Engineer: The target is a GRF-like zinc ribbon domain-containing protein from leotiomyceta: MSVSFDSSGVRSERTLAPPPEEPPSCYRCGGVSELSVTRSSNRNGNAGRPFYKCRSCGKFLVFNDNRGNDPTNPECNCGSSSKRQVSGRSKTVAGRLHYVCRLGTCDFFSPCRDENGVDSVVNMDFVEKLSQLSFI

The starting design is a 73-residue minibinder: SKQEIIEYLKEYIIQLIIEYHKVNQRRRQIENETEEGEEDGEEEEAIILAALIYYYYQIIMELLDLLIRLKKQ

The two are predicted to dock like this:
Amino acid sequence: MSVSFDSSGVRSERTLAPPPEEPPSCYRCGGVSELSVTRSSNRNGNAGRPFYKCRSCGKFLVFNDNRGNDPTNPECNCGSSSKRQVSGRSKTVAGRLHYVCRLGTCDFFSPCRDENGVDSVVNMDFVEKLSQLSFI
Amino acid sequence: SKQEIIEYLKEYIIQLIIEYHKVNQRRRQIENETEEGEEDGEEEEAIILAALIYYYYQIIMELLDLLIRLKKQ
Repeated sequence: MSVSFDSSGVRSERTLAPPPEEPPSCYRCGGVSELSVTRSSNRNGNAGRPFYKCRSCGKFLVFNDNRGNDPTNPECNCGSSSKRQVSGRSKTVAGRLHYVCRLGTCDFFSPCRDENGVDSVVNMDFVEKLSQLSFI
Repeated sequence: SKQEIIEYLKEYIIQLIIEYHKVNQRRRQIENETEEGEEDGEEEEAIILAALIYYYYQIIMELLDLLIRLKKQ
């Protein structure tokens, strides 16, 4: 099940959209990507998450799971529904929700904003629980 | 049904999280407008907002835990 924090207001009882079927090519350098796993010490809700990164330039491309892949999310530049994520504790504003390409094939980024255009921010204490629900 | 309950709880929790964010934004706005706290009405509002932040936080955490338990069944 999925719901939106942004001004679209669209709600959908839908299966989450899939992760990439193949390792994506790096949209920065064209190189081959490889699967890696986020360190177990991660405190931003990403511990143990599989992700693709470029072997050549090291560019992070995408998490290889369906977390945050609400089919009603805004479309990325690739024309597919995007992946909702949360900014980590090391950012200027921790807990900011945003959308990225769920396939790792482009550099799409769009902040989640409410009906008044205000950035959607979640308390980091909620992040682990929201992650277990696959919201982010 | 169980699925219908889960759907309603998800929607309700999201609305609570949105309200929690709005209350926090208002509290930060008051803090930024004056360091001196010159307006009596702003002090009373800050107290009310702190209470709302506390209660929203508790309710959200409890409902998230409930929803996680329901999904695991």

How does it sit?

Analyst: It uses two helices. On the first, Glu7 meets target Met1 and Glu13, Ile14 meets Phe5 and Phe135, and Tyr20 and His21 hydrogen-bond to a target loop. Binder Ile17, Tyr20 and the second helix's Tyr57, Ile60, Met61 and Leu64 surround Phe126 on a target helix. All structures and binding changes here are computational predictions, not observations.

Engineer: With that as parent, is binding lower or higher after Ile17→Thr + Leu64→Lys?

Analyst: Far lower, in the prediction. Both original residues touch target Phe126, and Leu64 also meets Lys129. The mutant has no reliable placement; losing hydrophobic cover and putting lysine beside lysine may both hurt.

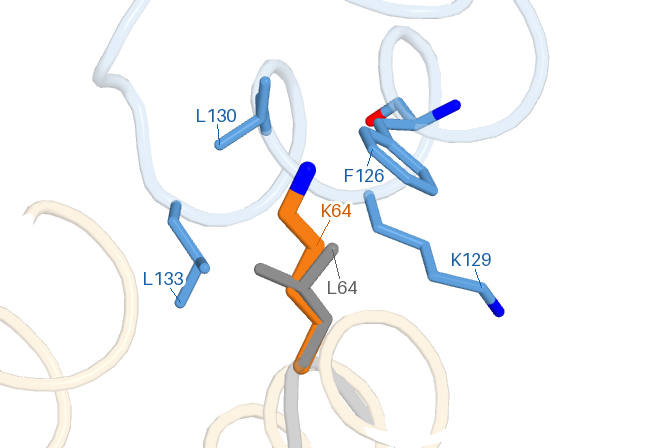
Leu64→Lys overlaid on the parent's pose near target Phe126 and Lys129, with the old side chain gray, the new orange and target residues blue. In every panel, a dashed line is a polar contact in that particular model; only those that persist from model to model count as bonds in the text.

Engineer: Is Glu11→Asp + Asp65→Trp an upgrade over the parent?

Analyst: No, it's a large predicted downgrade. Glu11 only grazes target Met1, whereas Asp65 forms a salt bridge with Lys129. Tryptophan cannot keep that bridge, but without a dependable structure, the blame stays uncertain.

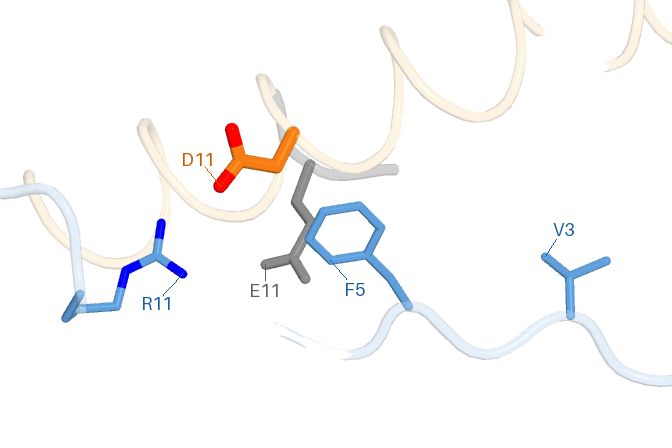
Glu11→Asp near target Val3, Phe5 and Arg11.

Engineer: Does Glu7→Tyr do anything to binding at all?

Analyst: Yes, it strengthens predicted binding, and this mutant becomes the parent. The side chain moves from target Met1 and Glu13 to Val3, Arg11 and Ser12, while binder Lys10 and Lys71 gain salt bridges to Glu13. The ring probably adds packing surface while removing an acid from beside another acid.

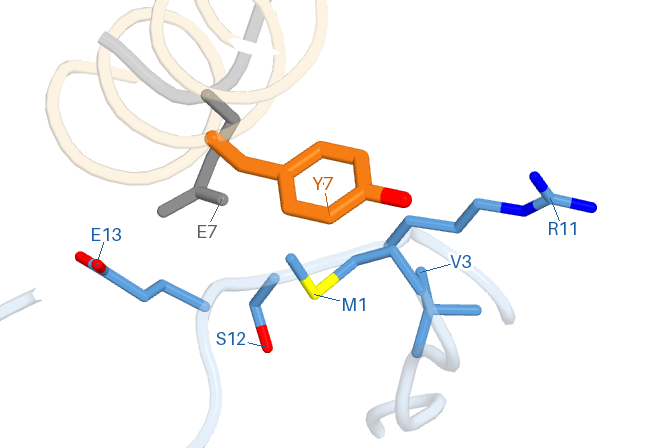
Glu7→Tyr among target Met1, Val3, Arg11, Ser12 and Glu13.

Engineer: Is binding lower or higher after Tyr7→Glu + Ile17→Val?

Analyst: Lower, as modelled. Val17 keeps target Phe126 and adds Val122, but Glu7 finds no lasting partner. The binder shifts, losing the bridge from Lys10 to target Glu13. Undoing the tyrosine is a likely cause, though valine may contribute.

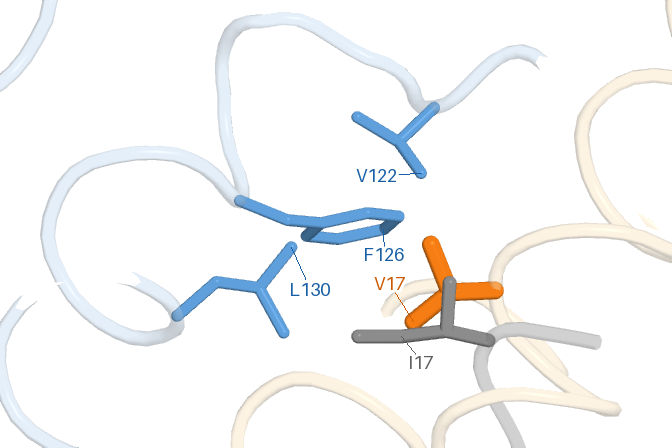
Ile17→Val beside target Val122, Phe126 and Leu130.

Engineer: Is Tyr7→Phe + Leu67→Ile an upgrade?

Analyst: No, it's a steep computed downgrade. The parent's Tyr7 lies against target Val3, Arg11 and Ser12, and Leu67 against Leu133. The mutant merely drops a hydroxyl and moves a branch, yet yields no trustworthy complex, so contacts cannot explain the fall.

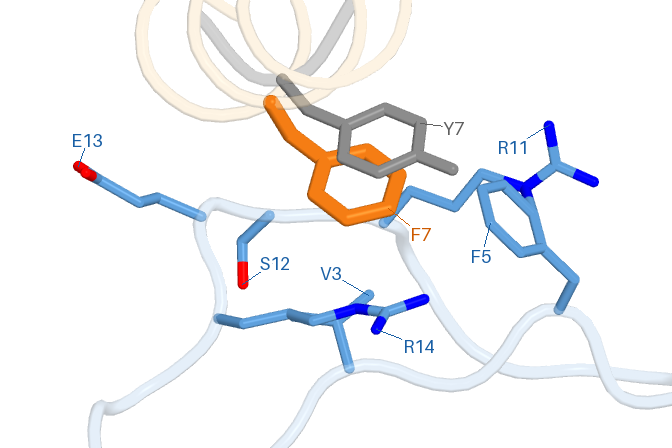
Tyr7→Phe near target Val3, Arg11 and Ser12.

Engineer: Does Ile17→Tyr + Lys71→His affect binding?

Analyst: Yes, it's predicted to weaken it greatly, leaving the docking uncertain. Tyrosine may be too bulky where Ile17 meets target Phe126, and mostly neutral histidine is a poor substitute in Lys71's salt bridge to target Glu13.

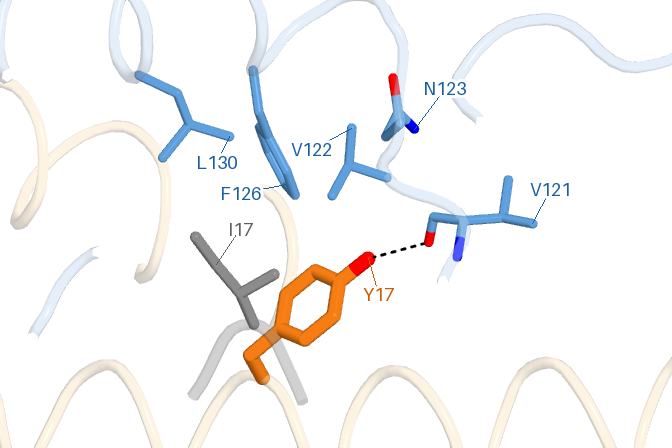
Ile17→Tyr beside target Val122, Phe126 and Leu130.

Engineer: Is binding lower or higher after His21→Trp + Met61→Thr?

Analyst: Lower, by prediction. Trp21 still touches target Val121 but loses histidine's hydrogen bonds to the Asp119 and Val121 backbone. The shorter Thr61 scarcely reaches target Phe126 and Lys129, where methionine rests, and the binder shifts. Either loss could matter.

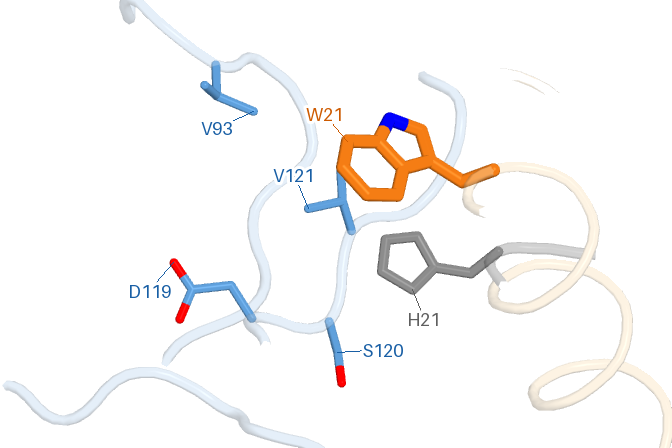
His21→Trp beside target Asp119, Ser120 and Val121.

Engineer: Does Tyr7→Gln + Met61→Glu improve on the parent?

Analyst: No, it's a large predicted downgrade. Glu61 keeps target Phe126 and gains a salt bridge to Lys129, but Gln7 gives up the ring's contacts and only brushes Arg14. The binder moves, breaking hydrogen bonds from its Tyr20, His21 and Tyr57. The new charge pairing apparently cannot compensate.

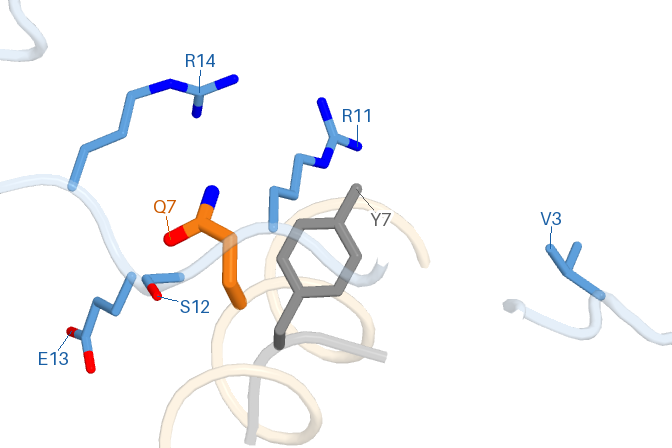
Tyr7→Gln near target Val3, Arg11, Ser12 and Arg14.

Engineer: Does His21→Asn + Gln25→His do anything to binding?

Analyst: Yes, it strengthens modelled binding, and both replacements carry forward. Asn21 preserves the backbone hydrogen bonds to target Asp119 and Val121 with a smaller side chain. His25 settles against target Val118, which glutamine only skims. The pair may fit this loop more closely, but neither earns separate credit.

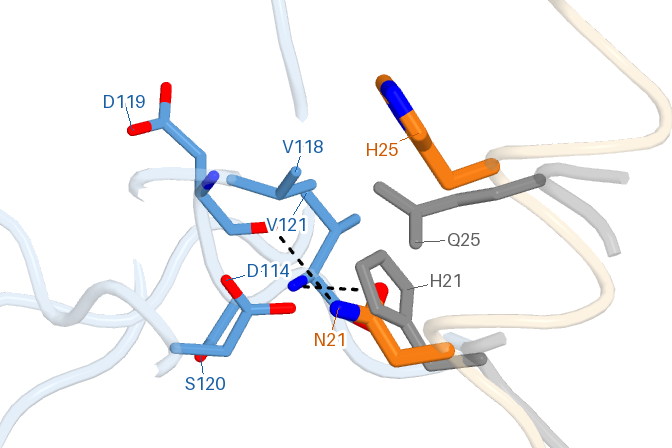
His21→Asn + Gln25→His along target Val118, Asp119 and Val121.

Engineer: Is binding lower or higher after Tyr7→Glu + Ile47→Ala?

Analyst: Lower, as computed. Glu7 loses tyrosine's packing against target Arg11 and Ser12 and hovers near acidic Glu13. Binder position 47 has no lasting target contact either way, which points toward position 7, although alanine could affect the binder's own fold.

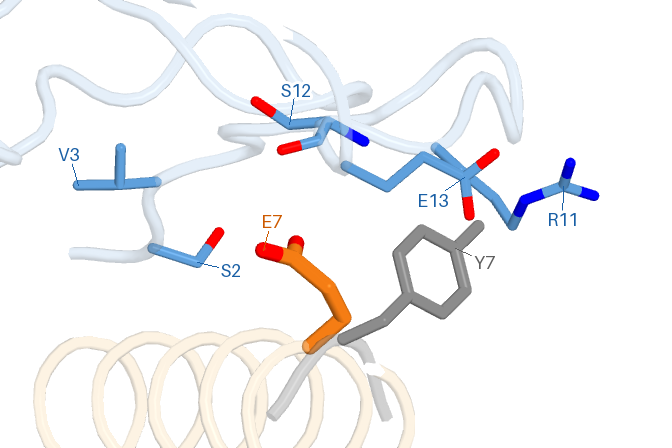
Tyr7→Glu near target Arg11, Ser12 and Glu13.

Engineer: Is Lys10→Arg an upgrade?

Analyst: No, it's a sideways move for predicted binding, so the parent stays. Arginine keeps lysine's packing and salt bridge with target Glu13 and adds a bridge to Asp70. The extra pairing may only repay the cost of shedding water.

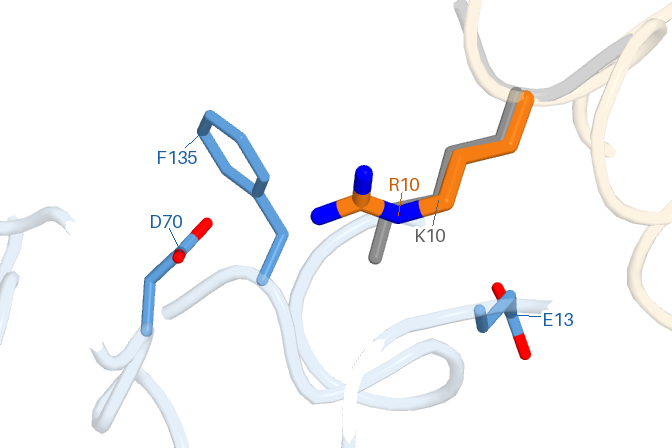
Lys10→Arg with target Glu13, Asp70 and Phe135.

Engineer: Does Ile6→Val + Lys71→Ala change binding at all?

Analyst: Yes, it's expected to weaken it. Both shorter side chains let go of target Glu13: Val6 loses isoleucine's packing, and Ala71 loses the salt bridge, merely grazing Leu133. That suggests surrounding Glu13 is useful.

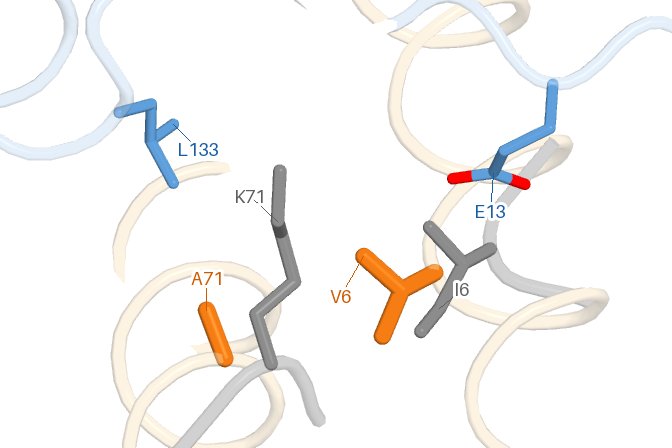
Ile6→Val + Lys71→Ala with target Glu13 and Leu133.

Engineer: Is binding lower or higher after Lys10→Arg + Ile17→Leu?

Analyst: Higher, in the prediction, making this the parent. Ile17 by now only brushes target Val122 and Leu130, whereas Leu17 rests on Phe126. Arg10 bridges target Glu13 and Asp70 and touches Phe135, though close to positively charged Arg84. Since arginine alone is neutral, leucine's shape seems to make the difference, perhaps with arginine's help.

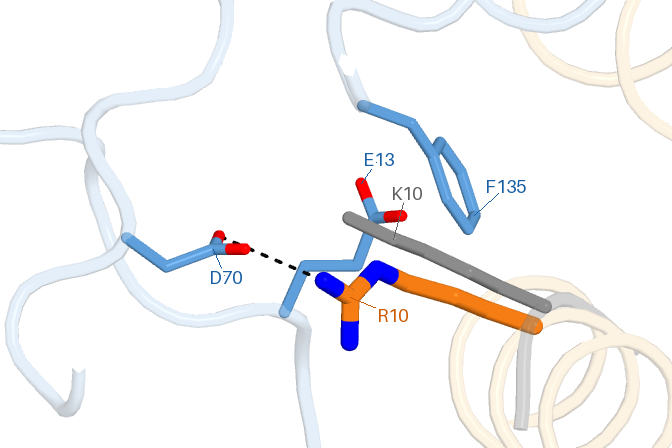
Lys10→Arg beside target Glu13, Asp70 and Phe135.

Engineer: Is Asn21→Ser an upgrade?

Analyst: No, predicted binding is about level, and Asn21 stays. Serine keeps the hydrogen bond to target Val121's backbone while losing the Asp119 bond and Ser120 contact. A small polar residue holding Val121 may suffice.

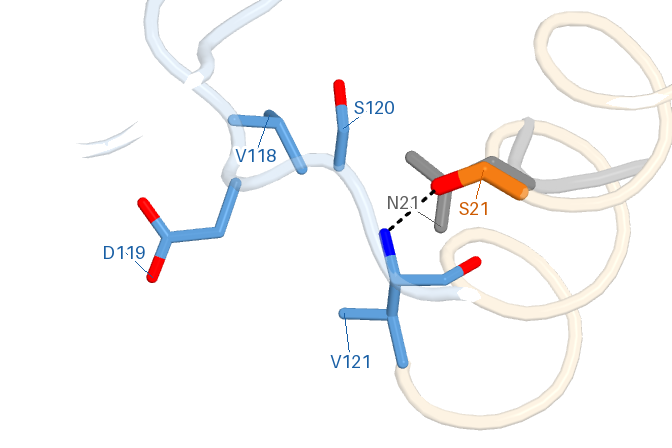
Asn21→Ser beside target Asp119, Ser120 and Val121.

Engineer: Does Ile14→Trp + Asn21→Ile do anything to binding?

Analyst: Yes, it sharply weakens computed binding, and no convincing arrangement emerges. Tryptophan may crowd the spot where Ile14 meets target Phe135, while isoleucine's side chain cannot make Asn21's hydrogen bonds to the loop.

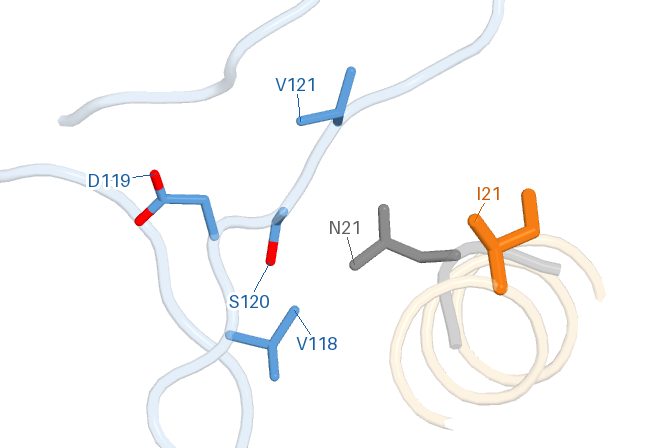
Asn21→Ile overlaid on the parent's pose near target Asp119, Ser120 and Val121.

Engineer: Is binding lower or higher after Glu4→Asn + Ile6→Pro?

Analyst: Lower, as modelled. Asn4 trades contact with target Val10 for a hydrogen bond to Arg14's backbone, and Pro6 retains little of isoleucine's contact with Glu13. The binder shifts and its Arg10 loses Glu13, possibly because proline distorts the first helix.

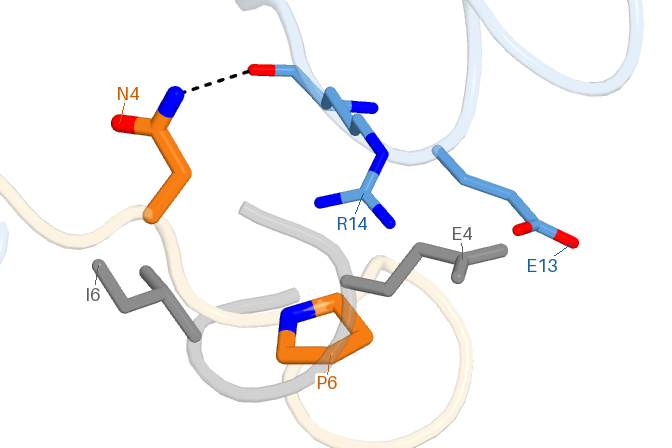
Glu4→Asn + Ile6→Pro near target Glu13 and Arg14, with the parent overlaid on the mutant's pose.

Engineer: Which design comes out best overall?

Analyst: The one carrying Glu7→Tyr + Lys10→Arg + Ile17→Leu + His21→Asn + Gln25→His, predicted to bind far better than the start, with a confidently modelled interface: SKQEIIYYLREYIIQLLIEYNKVNHRRRQIENETEEGEEDGEEEEAIILAALIYYYYQIIMELLDLLIRLKKQ

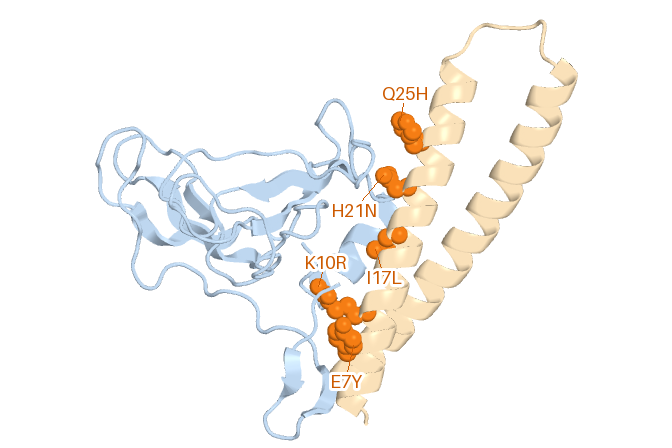
The final complex, with the target pale blue, the binder pale orange and side chains that differ from the start as orange spheres.

Engineer: What does this target want from a binder?

Analyst: The predictions favor hydrophobic cover around target Phe126, from binder Leu17, Ile60, Met61 and Leu64, with Tyr20 and Tyr57 adding hydrogen bonds to target Asn123 and Asp125. Aliphatic residues at binder positions 14, 67 and 68 extend that cover to target Phe135 and Leu133.

They also favor tyrosine at binder position 7 against the target's Arg11 strand, positive charges at 10 and 71 for target Glu13, and an acid at 65 for target Lys129. The target's Val121 loop suits a compact hydrogen-bonding residue at binder position 21, accompanied in the best design by His25.

They disfavor glutamate at 7. Judging only from paired replacements, they also discourage polar residues in the hydrophobic patch, large rings at 14 or 17, hydrophobic residues at 21, and proline in the first helix.